The target is a head closure protein from a Streptococcus phage, possibly a single domain of it. Its binding site spans the N-terminal segment, the edge of a strand and neighboring loops, and the starting binder lays two helices across it. All structures and binding outcomes here are computed predictions, not laboratory measurements.

Target sequence: MAKIILPAEFNQLVEFGTIESVEDENTGINYAEFKSLFTLHAKTVRRSLYQTYQAEQAGLSDTKNIVIRHNAKVIDTLKCKMAGSVYDIVMVDSDDGFGFNRYDSLTLRKNKKIGA

Starting binder: GPPTAEEKLAEVDRLYLQKKGKIWQQVLADEASGKLDERAQARYERKWDRLQDISVEAQLQILKEAAEAAAQ

A model of the two together, with the target as the first chain:
């Protein structure tokens, strides 16, 4: 029996974009700014106990996961902003199927230089 | 006055969520009536994919137009 799709679970707004160095014309001082390019709605996920242990072993205990419906524009050189914080995309784990059930898992680490 | 880029982006998001919700309601209705087979589910997933693509392309176009206007 085919699994029922659950679009309603993809309800977390996520902005994808870049960090750009911006120069203040009056002072010449450079600072970093998040520049949004597009948004998607993501599914937030909780790690199992085993996944938490695996993350700790890989040095990723300070990261979290979200799931998106696959979109080729989302690559690990982008940053994302959600719930007021900016994150680095540490890893994109693509389910590279050729069917209609394509989802990517993103591993995110808070970017302390830009957001809280 | 004409809508700002921010207002346009909010409208795109509102329409995306509205249309995503309609797809979900259609899925629930088909499930309840026994009509949600693998082919129907594939059609709904294609509708969701197209909706997401349309939303992303609309957002990119709005931001492109705003950047061009600011450069004038």
């Amino acid at each position: 029996m085919a699994k029922i799709i659950l679009p309603a679970e993809f309800n977390q707004l996520v902005e994808f974009g870049t960090i750009e160095s911006v120069e203040d014309e009056n002072t010449g001082i450079n600072y970093a700014e998040f520049k949004s390019l597009f948004t998607l709605h993501a599914k937030t996920v909780r790690r199992s106990l085993y996944q938490t242990y695996q993350a700790e072993q890989a040095g990723l205990s300070d990261t979290k996961n979200i799931v998106i419906r696959h979109n080729a524009k989302v690559i690990d050189t982008l940053k994302c902003k959600m719930a007021g914080s900016v994150y680095d995309i540490v890893m994109v784990d693509s389910d590279d199927g050729f069917g209609f059930n394509r989802y990517d898992s993103l591993t995110l680490r808070k970017n302390k230089k830009i957001g809280a | 006055g004409p809508p700002t880029a921010e207002e346009k982006l909010a409208e795109v998001d509102r329409l995306y969520l509205q249309k995503k919700g309609k797809i979900w309601q259609q899925v629930l209705a088909d499930e309840a009536s026994g009509k949600l087979d693998e082919r129907a589910q594939a059609r709904y997933e294609r509708k969701w994919d197209r909706l997401q693509d349309i939303s992303v392309e609309a957002q990119l176009q709005i931001l492109k137009e705003a950047a061009e206007a600011a450069a004038q």

Binder helix 1 meets the target's H41 and N-terminal segment. Helix 2 runs from that segment past the target's R69 and K73 to the strand at L37 to L40. Every mutation is in the binder, and each design is compared with the best design so far, initially the starting one.

The first design carries V56L, which is predicted to bind far more weakly. In helix 2, V56 packs against the target's F38 and K73, whereas the leucine variant has no reliably placed complex. Leucine is also hydrophobic but reaches farther, which suggests that space here is tight.

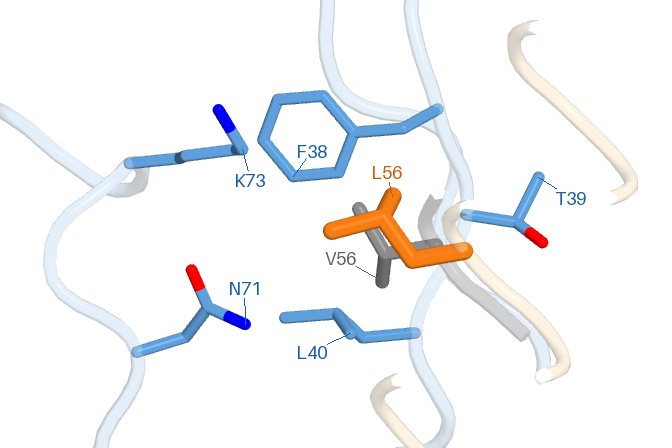
V56L near target F38 and K73, with the old side chain gray, the new one orange and target residues blue. Only one of the repeated predictions is pictured each time, with dashes for its possible hydrogen bonds; the discussion ignores those that don't recur across predictions.

The V56T variant is also expected to be a much weaker binder, with no dependable docking arrangement. Threonine has nearly the shape of valine but swaps a methyl for a hydroxyl. The surface formed by target F38 and the hydrocarbon stem of K73 apparently needs a nonpolar partner as well as a good fit.

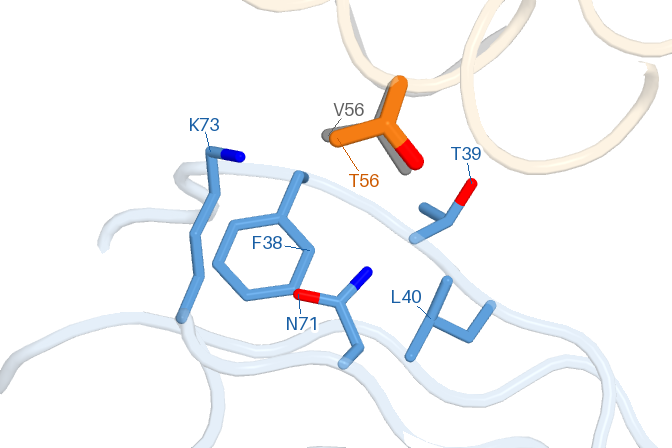
V56T beside target F38, L40 and K73.

With Q52R, affinity will probably fall steeply. Q52, in helix 2, rests on target L40 and R69 and hydrogen bonds to the R69 backbone. Arginine leaves the binder's position uncertain, perhaps because it brings extra length and a positive charge next to another arginine.

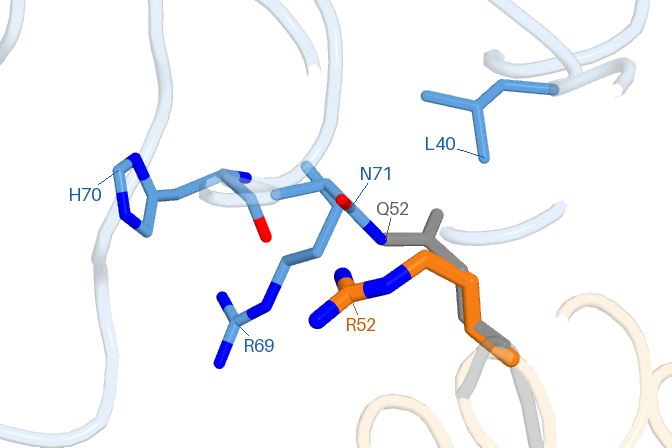
Q52R overlaid on the earlier design's pose, with target L40, R69 and H70.

With E38D, E45P and R46K together in helix 2, the modelled association deteriorates. Position 38 loses a faint touch on target A2, and position 46 has no persistent contact either way. E45 lies against target I5 and F100, while P45 meets G99 and F100. Proline may distort the helix, but its effect is not isolated.

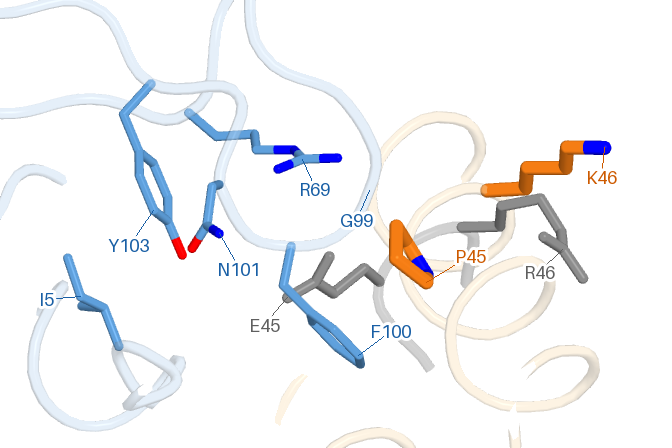
E45P and R46K near target I5, G99 and F100.

When Y44F, D49E and Q52P are applied, predicted binding is greatly reduced, and no clear binding mode emerges. Originally Y44 grazes target I5, D49 forms a salt bridge with target R69, and Q52 bonds to that arginine's backbone. A lengthened acid could misalign the bridge and a mid-helix proline could disrupt the rest, although these effects cannot be separated.

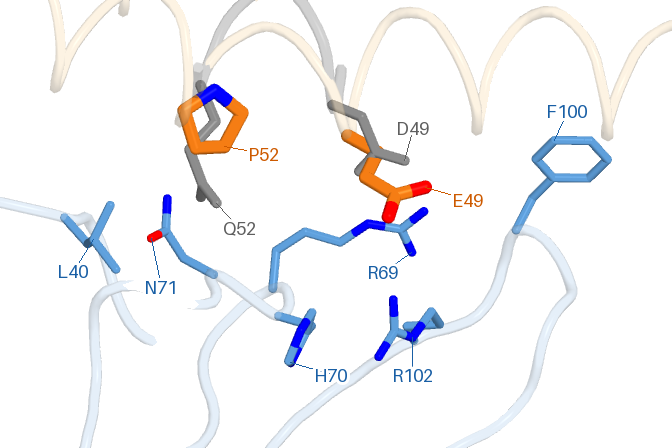
Q52P and D49E overlaid on the earlier design's pose, near target L40 and R69.

The combination of D13Q, W24N and Q52W ranks far below the best design so far in predicted binding, and its placement is unresolved. In helix 1, D13 hydrogen bonds to target H41 and W24 covers target L6, P7 and A8. This design removes a charge and a broad aromatic surface while adding bulk at position 52, and any of these could be responsible.

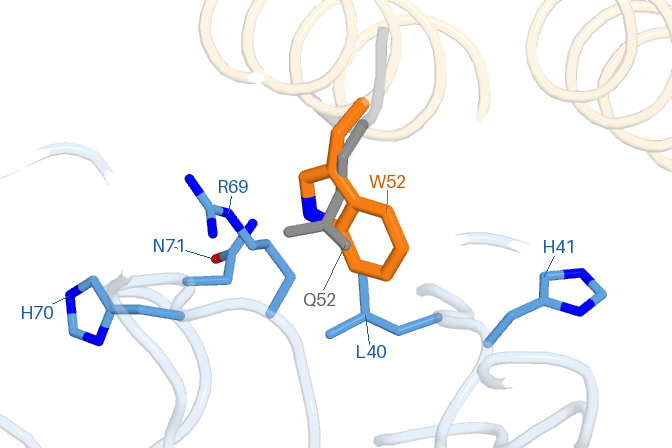
Q52W overlaid on the earlier design's pose, among target L40, R69 and H70.

The single D13G variant is computed to be a far weaker binder and finds no convincing fit. Glycine has no side chain to reproduce the hydrogen bond from D13 to target H41. It also favors helices poorly, which may compound the loss.

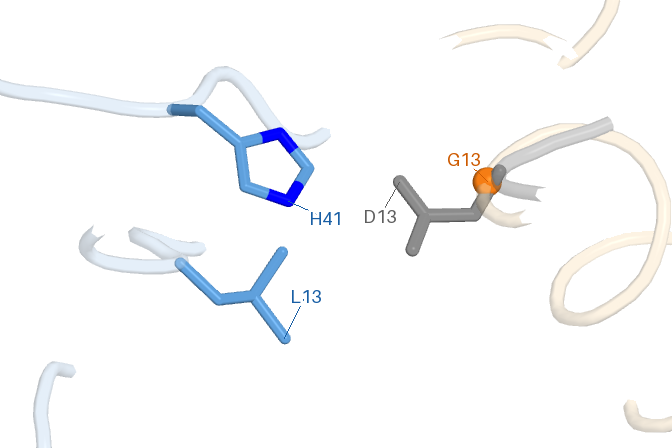
D13G with target L13 and H41.

With W24F, affinity is likely to decrease. Phenylalanine packs on the same target residues as tryptophan, L6, P7 and A8, so the contacts alone do not explain the decline. The larger indole ring may cover this nonpolar stretch more fully.

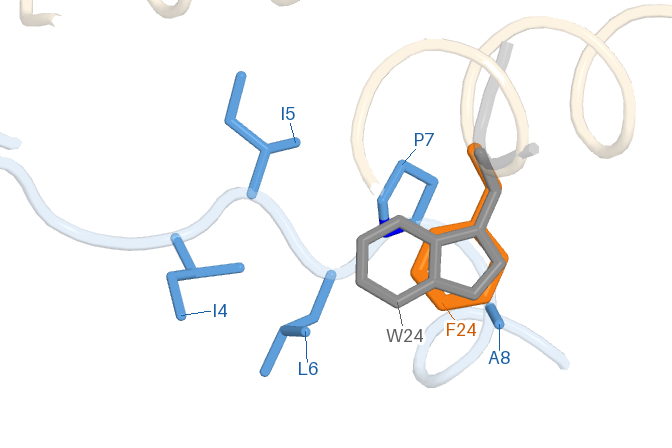
W24F alongside target L6, P7 and A8.

With L63R, the predicted association improves. Near the end of helix 2, L63 simply packs on target L37. Arginine keeps that contact, extends to S36, and hydrogen bonds to the S36 side chain and the backbones of both residues. A long stem with a hydrogen-donating tip seems well suited to an exposed strand edge. L63R is carried forward in the best design so far.

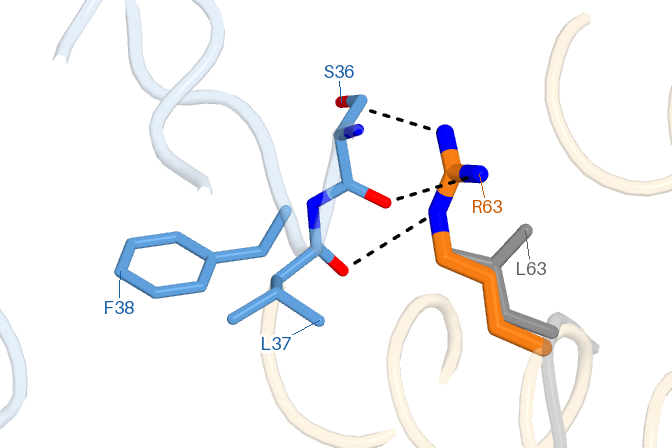
L63R beside target S36, L37 and F38.

Once Y16E is applied, modelled binding is sharply reduced. The Y16 ring in helix 1 packs against target H41, and with glutamate the complex is no longer well defined. The histidine appears to need aromatic packing from this position, which a second acid near binder D13 cannot supply.

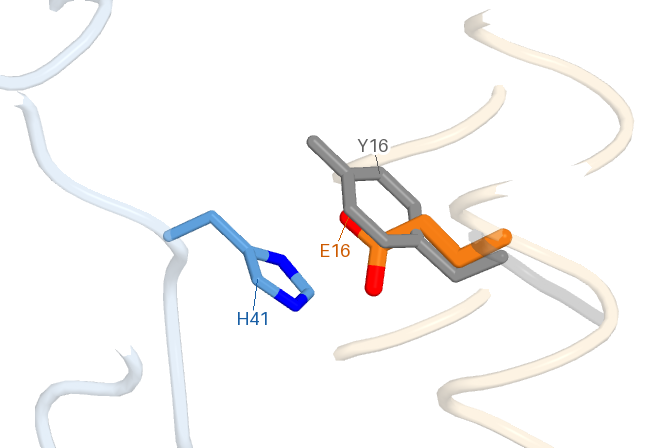
Y16E next to target H41.

Prediction places Q41D about level with the best design so far. At the start of helix 2, Q41 lies on target I5, while aspartate touches I4 instead. Elsewhere, binder E45 gains packing on target R102 and a hydrogen bond to R69 involving backbone, and binder D53 bonds to target N71. These additions bring no evident net benefit, and Q41 is retained.

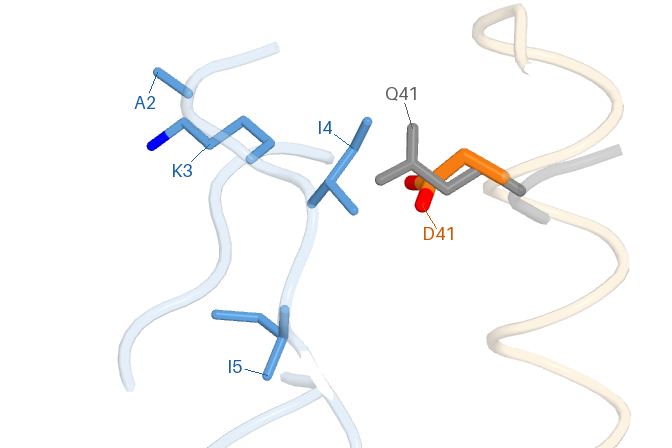
Q41D near target I4 and I5.

The V56Y variant is predicted to be a far weaker binder, without a trustworthy position on the target. Tyrosine puts a large ring and a hydroxyl where valine fits against target F38 and K73. Together with leucine and threonine, it points to a site selective for both small size and nonpolar character.

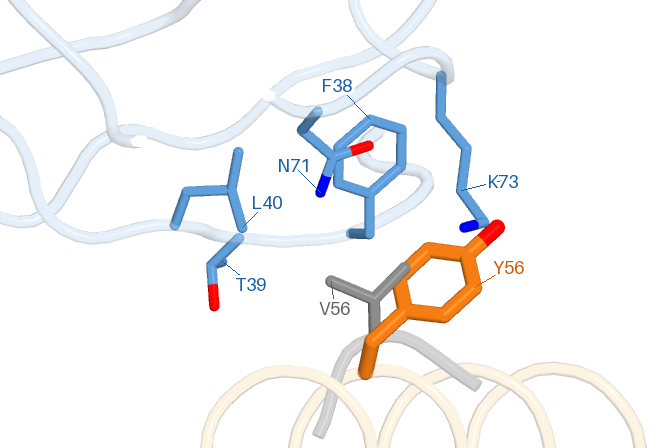
V56Y beside target F38, N71 and K73.

If L17T, Q52W and E57R are combined, affinity will probably drop a long way, and the docking is again uncertain. The mutations alter the packing of L17 on target H41, the bond from Q52 to the target R69 backbone, and the salt bridge from E57 to target K73. Arginine facing lysine should be repulsive, but no one mutation can be blamed.

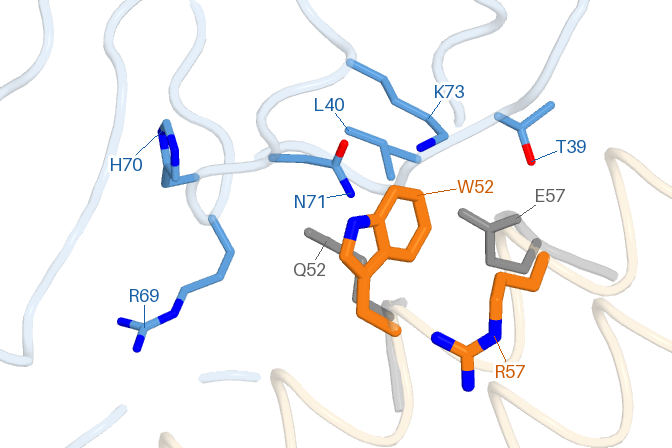
Q52W and E57R overlaid on the earlier design's pose, with target L40, R69 and K73.

With L60F, the computed association weakens. L60, in helix 2, packs on target F38 and K73, and phenylalanine keeps both while also reaching L37. The added contact does not account for the result, though a rigid ring may fit less comfortably than leucine.

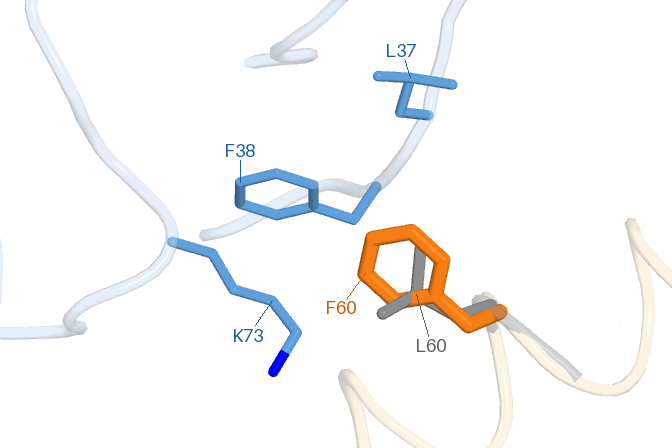
L60F against target L37, F38 and K73.

With D13S applied, binding is expected to be reduced. Serine only brushes target H41 and loses the hydrogen bond, while binder Q41 picks up packing on target I4. The decline is milder than with glycine, and both results suggest that the reach and charge of aspartate matter.

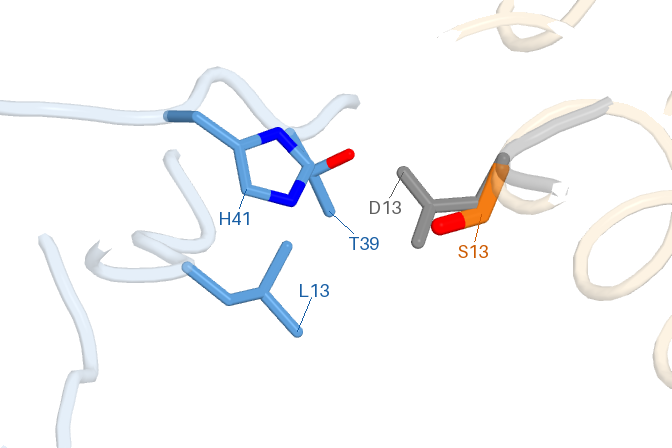
D13S near target T39 and H41.

W48F ranks above the best design so far in predicted binding. In helix 2, W48 contacts target I5, P7, F10, R69 and Y103, whereas phenylalanine keeps only P7 and R69. Binder K20 also loses its hydrogen bonds to the backbone of target P7 and F10, and W24 leaves A8. However, binder V27, Q41 and E45 all gain packing on target I4. The smaller ring may let the target's N-terminal segment settle differently between the helices. W48F is kept alongside L63R.

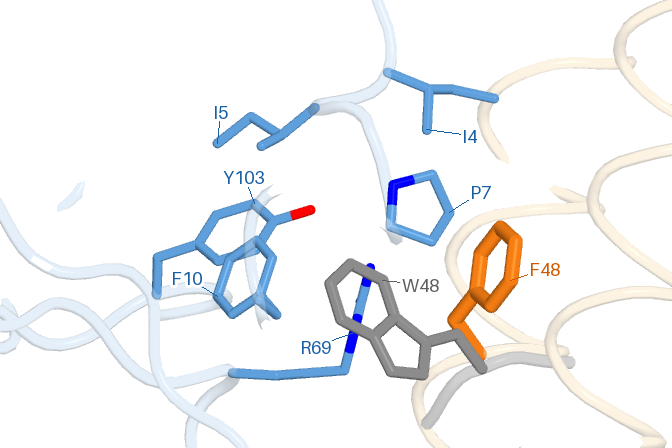
W48F among target I4, P7, R69 and Y103.

The variant with K20T, E45M and Q61R is predicted to be a stronger binder. Methionine gives up the salt bridge that E45 now makes with target R69, but keeps packing on I4 and R102 and adds Y103. T20 only skims target P7, where lysine packed, and position 61 has no lasting contact before or after. Binder L60 shifts from target F38 to L37, and binder Q59 loses a hydrogen bond to the target T39 side chain. A flexible nonpolar residue plausibly suits the I4 and Y103 patch, but the gain belongs to the three mutations jointly, and all are kept.

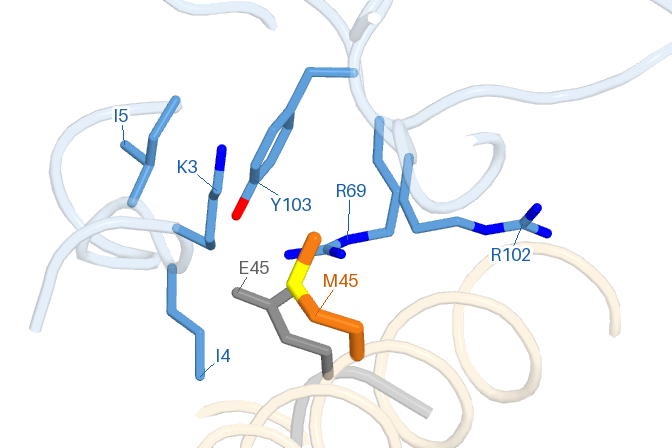
E45M near target I4, R69, R102 and Y103.

This last design is the best overall, combining K20T, E45M, W48F, Q61R and L63R. It is predicted to bind far better than the starting binder, with a confidently modelled interface.

Final binder: GPPTAEEKLAEVDRLYLQKTGKIWQQVLADEASGKLDERAQARYMRKFDRLQDISVEAQLRIRKEAAEAAAQ

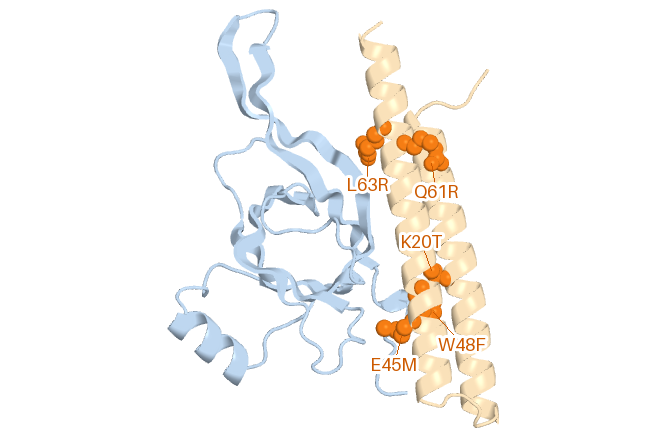
The final complex, with the target pale blue, the binder pale orange and side chains that differ from the start shown as orange spheres.

For this target, the predictions favor a closely fitted helix 2. Position 56 needs a small nonpolar side chain against target F38 and K73, with valine preferred to larger or polar substitutes, and nearby position 60 prefers leucine to phenylalanine. Glutamine at 52 reaches the backbone of target R69 and H70, and arginine at 63 engages the strand edge at S36 and L37. Binder D49 pairs with target R69 and R102, D53 with N71, and E57 with K73, although none of these three is tested alone.

Around target H41, the predictions favor aspartate at 13 and tyrosine at 16, supported by L17. Along the target's N-terminal segment, they favor tryptophan at 24 but the smaller phenylalanine at 48, and they accommodate methionine at 45 and either glutamine or aspartate at 41. They argue against shortening residue 13, putting an acid at 16 or placing arginine at 52. Designs with proline in helix 2, tryptophan at 52 or a reversed charge at 57 also fare poorly in the models, though only in combination with other mutations.